Designing a nanobody against a histidine phosphatase family protein from Exiguobacterium

The site on this Exiguobacterium histidine phosphatase family protein poses two chemical problems at once. Its loops are crowded with charged and polar side chains, which need partners if they are to give up water, while the neighboring helices present aromatic and aliphatic surface. A binder has to suit both. All structures and binding outcomes here come from structure prediction, not from measurement.

The target sequence is: MTTIYFVRHAESPKTDLSERTRGLTDAGQMAAARVSRFLTTEKIDFFYSSPYQRSLLTIEGAARSLGQAIRIDENLRECVFSGQNQTMPQTDVYPLVRQMFADHTFSHDGSETFRSCQHRGIKILMAILQEHEGKRIVIGTHGMIMTAMLHHFDAMYDFYFLQQTTKPDIYKLQFKNTELVLISKHPLHLQN

The starting nanobody is: QVQLQESGGGLVQPGGSLRLSCSASGSIYPFARMGWYRQALGKQRELVANIMYGGIAEYIDSVKGRFTISRDNAKNMVYLQMNSLKPEDTAVYFCNAKPFDFDGSDDDDEYWGQGTQVTVSS

Predicted starting complex, target first:
Amino acid sequence: MTTIYFVRHAESPKTDLSERTRGLTDAGQMAAARVSRFLTTEKIDFFYSSPYQRSLLTIEGAARSLGQAIRIDENLRECVFSGQNQTMPQTDVYPLVRQMFADHTFSHDGSETFRSCQHRGIKILMAILQEHEGKRIVIGTHGMIMTAMLHHFDAMYDFYFLQQTTKPDIYKLQFKNTELVLISKHPLHLQN
Amino acid sequence: QVQLQESGGGLVQPGGSLRLSCSASGSIYPFARMGWYRQALGKQRELVANIMYGGIAEYIDSVKGRFTISRDNAKNMVYLQMNSLKPEDTAVYFCNAKPFDFDGSDDDDEYWGQGTQVTVSS
Repeated sequence: MTTIYFVRHAESPKTDLSERTRGLTDAGQMAAARVSRFLTTEKIDFFYSSPYQRSLLTIEGAARSLGQAIRIDENLRECVFSGQNQTMPQTDVYPLVRQMFADHTFSHDGSETFRSCQHRGIKILMAILQEHEGKRIVIGTHGMIMTAMLHHFDAMYDFYFLQQTTKPDIYKLQFKNTELVLISKHPLHLQN
Repeated sequence: QVQLQESGGGLVQPGGSLRLSCSASGSIYPFARMGWYRQALGKQRELVANIMYGGIAEYIDSVKGRFTISRDNAKNMVYLQMNSLKPEDTAVYFCNAKPFDFDGSDDDDEYWGQGTQVTVSS
């Protein structure tokens, strides 16, 4: 049995900083501390993360407390919503994301497709499962790509599921080889 | 343009009940989080309760067991049932809504209503 903890990053500000470099809000830092308190009790063997600062910061406390490095992989970065990797108004993002779940080959204004995002996420997940059989691994990532990876195993993980997730959020997955056997959500206290 | 409208405030005796409602217009999409804040005369605005899209709710300690927050995602409505009201609950109550924060959004805006007065007085 290999155990994967998917960790969606904590709350991040929408400043003029790029997607890659924006950090956490004060509330996000407090929530990251709660993530660290949980993960330090779970006997984590390896840490992987998106290269995006908000993902690194969310799991950094746990990794440091356990004396472990975080392995960075570009395939764990968030789904690309714009060809120039720029943010957009919420009134534009919501229907875009809904459409990407409705049609996995849909792309608008140079966005990634759901299929492309799912494929790169599953590629790194399968590599981790093959390398670390029987280990306990934290994977720091983002809402859309986490949902796309889960969708690979069960179509119930869809746009409705994404809407129910929070920042941060933790899902514990148990694998027999590459087969998902069990998934559970770790309850975190509600955070604004 | 999103606009939040509170209703249901008023004057009530201690031990009484009120139900606040808030409707959001100008958005056909649901919000990730909706909530209620209150501001008593001469004090800072404080959180009362939040509720996530999926129904998970949070309350400040002073209202736990007396207040219940709920939402109707289809109607973009949030409600606050206030029971066993005390004079210290007297305040202007504000509705708050935060959009879904998909990582592609550049919008950090929270939306606020104009407030509704709740007065608990014998």

Residues are numbered sequentially along each chain, not by an antibody scheme. Each step is compared with the parent sequence, meaning the best design up to that point. Changes are always in the binder.

The first step is D106L, in CDR3. The aspartate rests against target T87 and M88 and shares a backbone hydrogen bond with M88. Computed binding goes down, and the parent sequence stays. The variant has no reliable placement on the target. Leucine could make the same backbone bond, so the cause is unclear, though its branched, greasy side chain may suit this spot poorly.

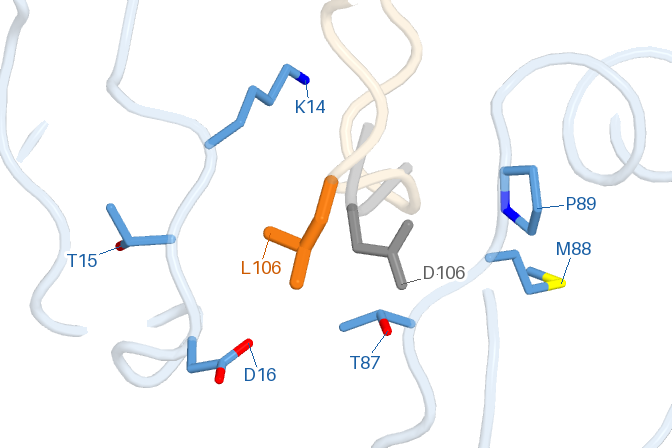
D106L near target T87 and M88, with the old side chain in gray, the new one in orange and target residues in blue. Throughout, dashed lines are the polar contacts of just the one model drawn; the description keeps to bonds found in a majority of the models.

G104Q adds a side chain to a CDR3 glycine whose contact is a backbone hydrogen bond with target M88. The change is predicted to be advantageous and is carried forward. The glutamine keeps that bond, lies against target E19 and F81, and hydrogen bonds to the backbone of C79 and F81, while its own backbone bonds to E19. Binder D103 also gains a salt bridge with target R22. The amide probably fills vacant space and satisfies polar groups that glycine cannot reach.

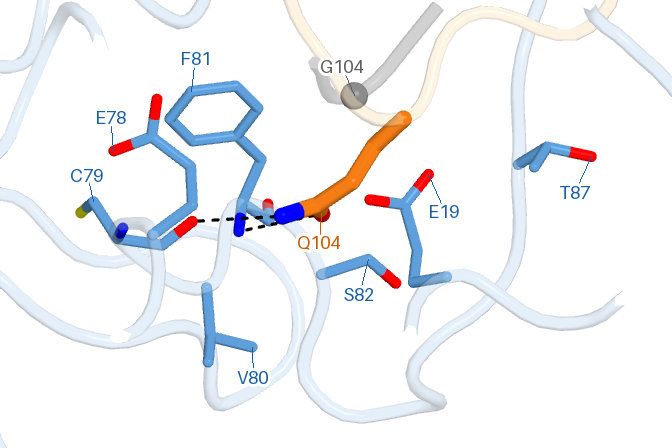
G104Q with target E19, C79 and F81.

Next door, S105F replaces a serine that touches and hydrogen bonds to target Q90. The calculation favors it, and it joins the parent sequence. The ring settles against target T87, M88 and V93, and binder D103 now leans on target H9. Binder D101 loses a backbone bond to target K167, and binder Q104 and D103 draw away from target E19. The extra surface covered by a larger side chain seems to outweigh the lost bonds.

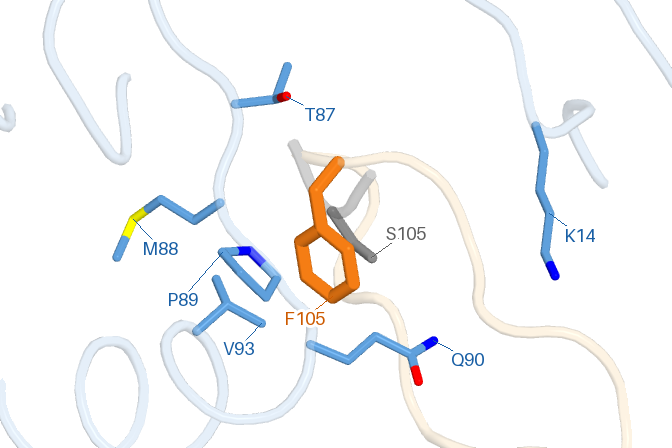
S105F among target T87, M88, Q90 and V93.

F100L alters a CDR3 ring that lies against target Y94 and Q163. The predicted loss is large, and F100 is retained. No dependable complex emerges. Leucine is still hydrophobic, so the likely deficit is shape: a flat ring can cover a tyrosine and a glutamine amide as a shorter, branched chain cannot.

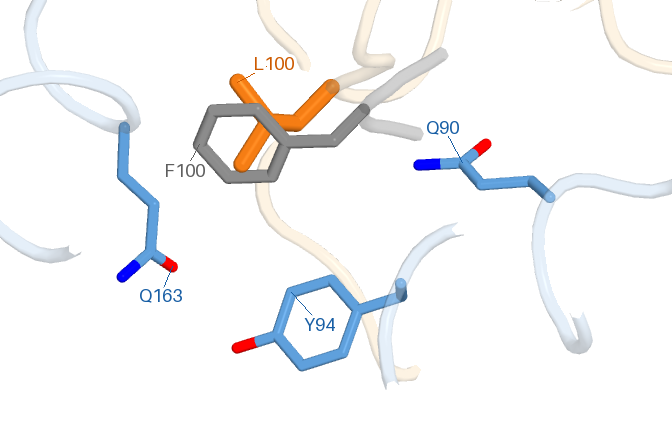
F100L beside target Y94 and Q163.

F102M changes the CDR3 phenylalanine nestled among target V93, Y94, V97, F159, L162 and Q163. This is strongly disfavored by the calculation and is dropped. The model cannot place the variant with confidence. The largely hydrophobic pocket appears to need the breadth and rigidity of a ring, which flexible methionine lacks.

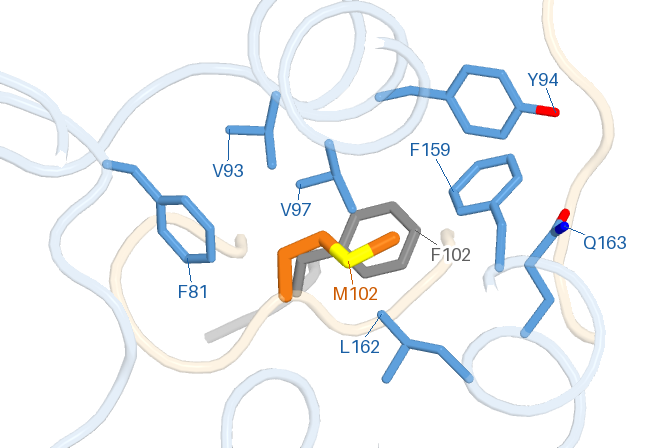
F102M with target V93, Y94, V97, F159 and L162.

Y29F+Y53Q+D103Y spans all three CDRs. Binder Y29 rests on target Y94 and P95, and binder Y53 on target Y160, Q163 and Q164. Binder D103 forms salt bridges with target R8 and K167, hydrogen bonds to H9 and, through its backbone, to R22 and R54, and sits near the like-charged E78. Computed binding falls sharply, and the set is discarded. There is no trustworthy pose to inspect. Putting a bulky neutral ring in place of an acid among basic residues is a plausible cause, but the three changes cannot be separated.

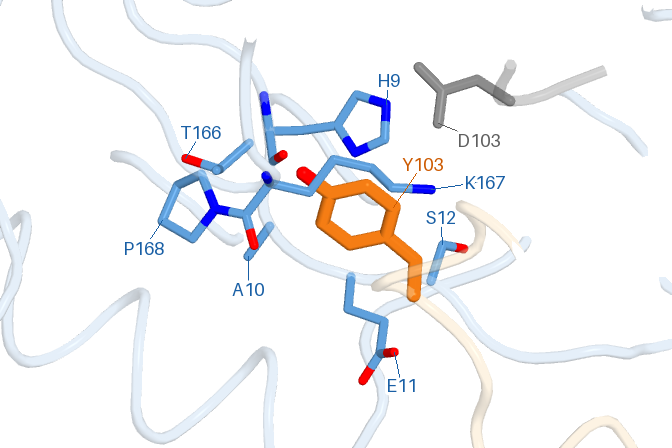
D103Y near target H9 and K167, with the variant laid onto the earlier design's pose.

G54L, in CDR2, replaces a glycine that only grazes target Q164. It is predicted to be severely damaging, so the glycine stays. The variant finds no settled position, and so faint a contact explains little. Leucine may crowd the target helix, or the turn may need a backbone conformation that favors glycine.

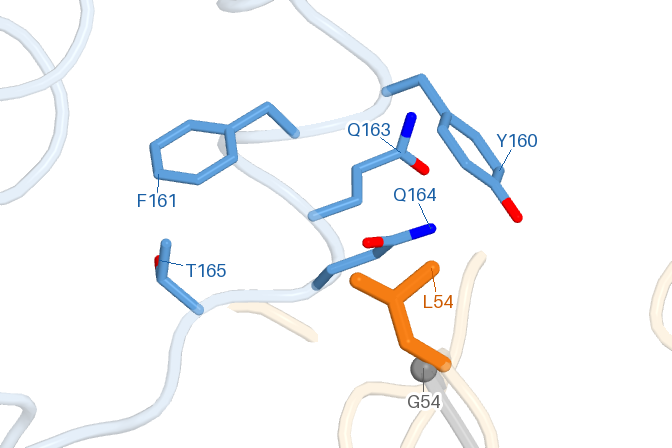
G54L near target Y160, Q163 and Q164, with the variant laid onto the earlier design's pose.

In P30Q+I56V+P99G, the outgoing residues all touch the target: P30 in CDR1 meets Y94, I56 in CDR2 meets H189, and P99 in CDR3 meets Q90. The result is a large predicted loss, and none is kept. The binding arrangement becomes uncertain. Removing two prolines could loosen the loops, and valine has less reach than isoleucine, but no single change can be blamed.

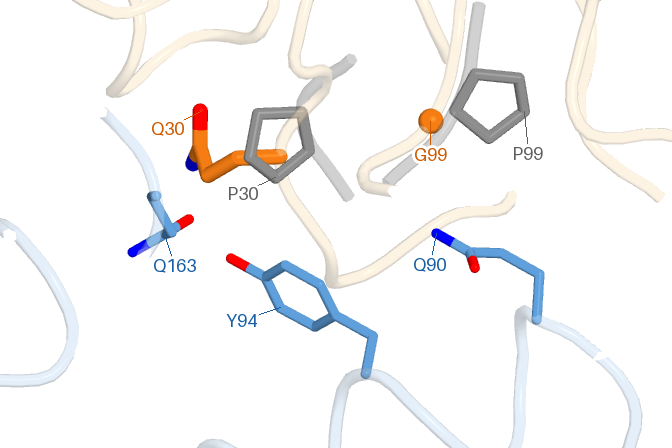
P30Q and P99G with target Q90, Y94 and Q163.

F102Q returns to the ring enclosed by target V93, Y94, V97, F159, L162 and Q163. Computed binding drops steeply, and the parent sequence stands. Again no convincing complex forms. An amide would pay to shed water in this pocket, and the methionine result suggests that losing the ring is costly even without added polarity.

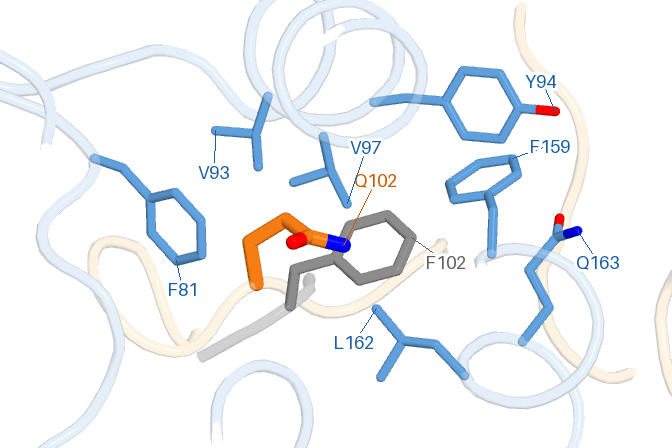
F102Q with target Y94, V97, F159 and L162.

A57T+P99K+D106P combines a CDR2 change with two in CDR3. Binder A57 has no consistent target contact, P99 touches target Q90, and D106 by now lies against target K14 and hydrogen bonds to the backbone of T15. The combination is favored by the calculation, and all three enter the parent sequence. K99 forms a salt bridge with target D92, P106 brushes K14, M88, P89 and T91, and T57 still makes no regular contact. Binder F105 now covers target S12, P13 and K14, while binder D103 no longer leans on H9. The new charge pair and a reshaped loop may both help, though neither is isolated. Evidently the design can do without proline at 99 or an acid at 106 in this setting.

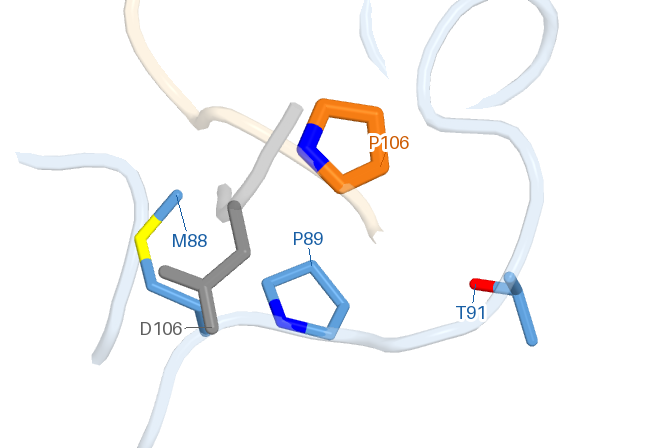
D106P near target M88, P89 and T91, with the old binder laid onto the new pose.

Y29F+K99G+F105S changes a tyrosine resting on target D92, Y94 and P95, the lysine paired with D92, and the ring lying on S12, P13, K14 and R22. Together they are predicted to be highly damaging and are set aside. F29 shifts to target Q90, T91 and Y94, G99 hardly reaches Q90, and S105 hydrogen bonds to the backbone of M88 and Q90. Binder F100 gains a backbone bond to target Q90, and binder D101 gains contacts with target K14 and K167. These apparently fail to repay the lost salt bridge and ring packing, although each change's share is unknown.

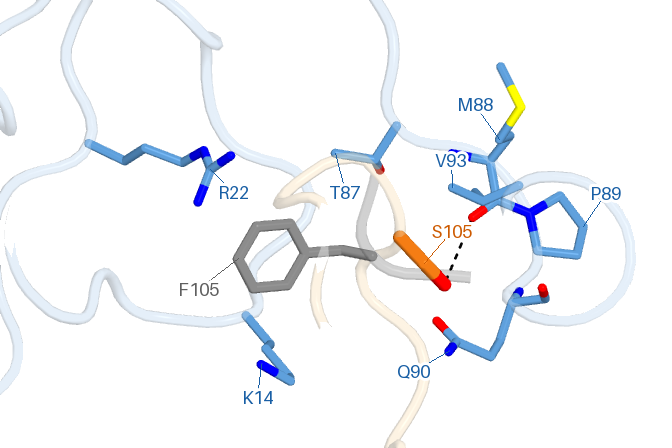
F105S with target K14, R22, M88 and Q90.

F105Y adds a hydroxyl to the ring on target S12, P13, K14 and R22. It is predicted to be tolerated, with no clear gain, so phenylalanine stays. The tyrosine only skims target E19 and R22, suggesting that the previous packing is dispensable.

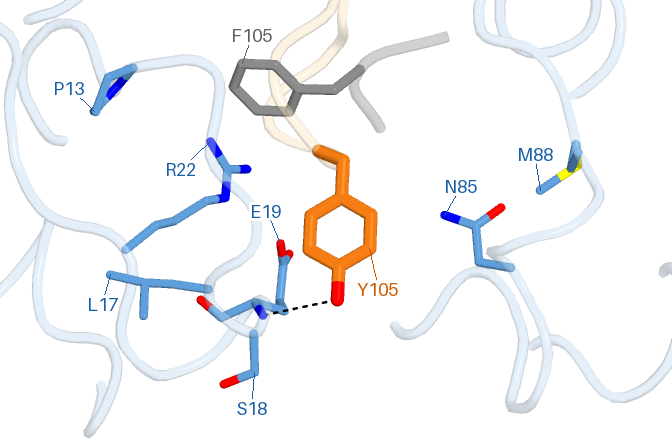
F105Y near target E19 and R22.

F105K swaps the same ring, with the same contacts, for a long, charged chain. Computed binding is essentially unchanged, and the parent sequence is kept. The lysine lies along target M88, and binder D103 leans on target H9 again. This position does not seem to require an aromatic group.

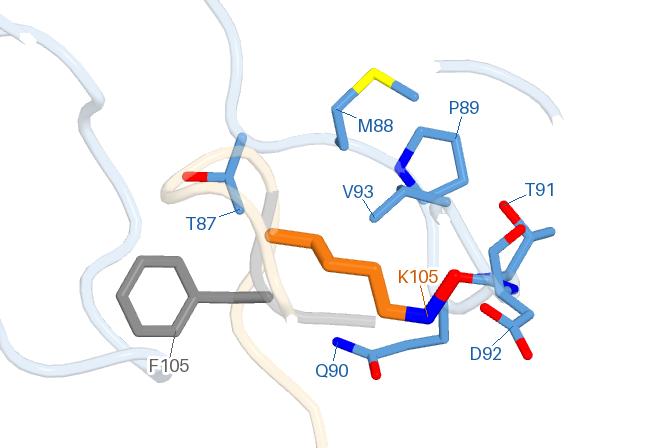
F105K beside target M88.

F105W enlarges the ring that covers target S12 through K14 and R22. The calculation is indifferent, and the change is not adopted. Tryptophan rests on target S18 and E19 and hydrogen bonds to E19, while binder D101 and P106 pick up contacts with target K14. Position 105 appears to have several comparable resting places for a large side chain.

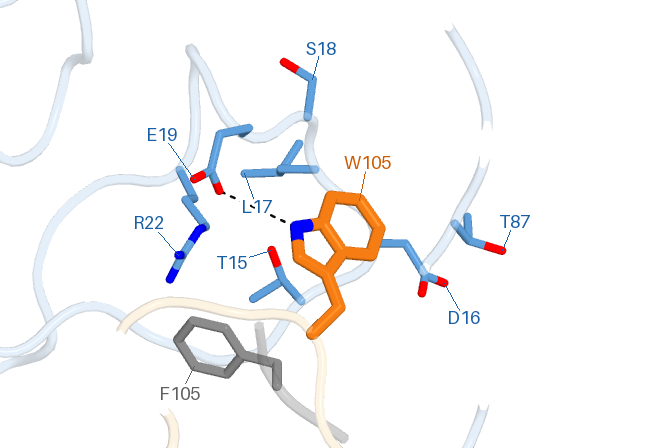
F105W with target S18 and E19.

Y53F removes the hydroxyl from the CDR2 tyrosine, which currently touches target Q163 and Q164. The change brings a predicted gain and is kept. The phenylalanine holds both contacts and also reaches target Y160. The ring probably sits more snugly against this helix without a hydroxyl to accommodate.

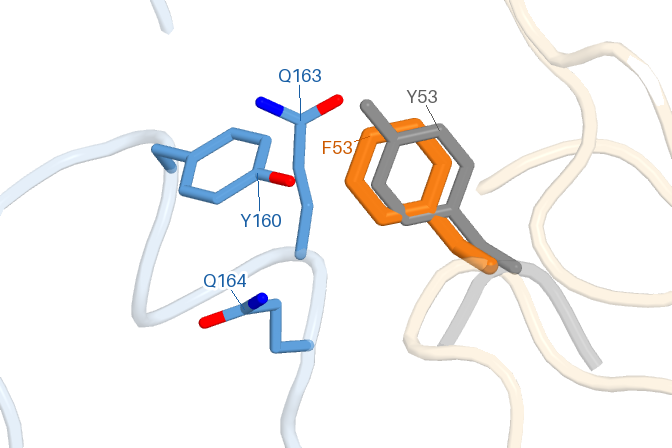
Y53F with target Y160, Q163 and Q164.

The best design overall carries Y53F+A57T+P99K+G104Q+F105F's parent change S105F+D106P, and its predicted binding is far better than that of the starting nanobody, with a confidently modelled interface. Its sequence is: QVQLQESGGGLVQPGGSLRLSCSASGSIYPFARMGWYRQALGKQRELVANIMFGGITEYIDSVKGRFTISRDNAKNMVYLQMNSLKPEDTAVYFCNAKKFDFDQFPDDDEYWGQGTQVTVSS

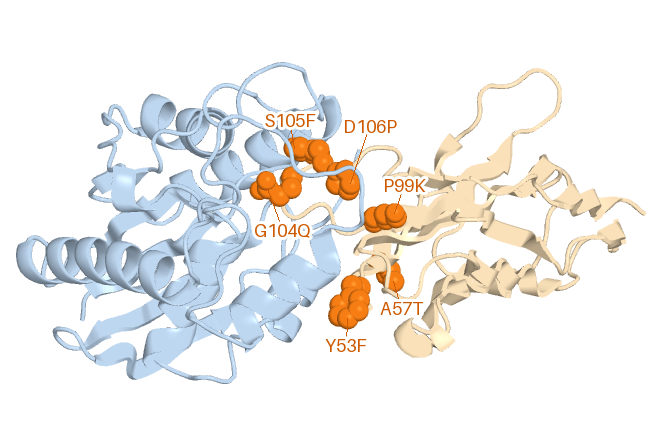
The whole final complex, with the target in pale blue, the binder in pale orange and side chains that differ from the start as orange spheres.

The predictions favor a binder with aromatic anchors against the target helices: F102 among target Y94, V97, F159 and L162, F100 on Y94 and Q163, and F53 on Y160, Q163 and Q164. They prefer glutamine to glycine at binder 104, which ends up against target F81 and V93, and a large side chain at 105, where phenylalanine, tyrosine, tryptophan and lysine perform alike. The favored model also matches charges, with binder D101 and D103 facing target K167, binder R33 and K98 facing E11, and binder K99 facing D92, though none of these pairs is tested alone. Binder Y29 and P30 lie on target Y94 and are changed only in losing combinations, so leaving them is the cautious choice. The calculations argue most clearly against giving up the rings at 100 and 102 or placing leucine at 54, and less strongly against leucine at 106.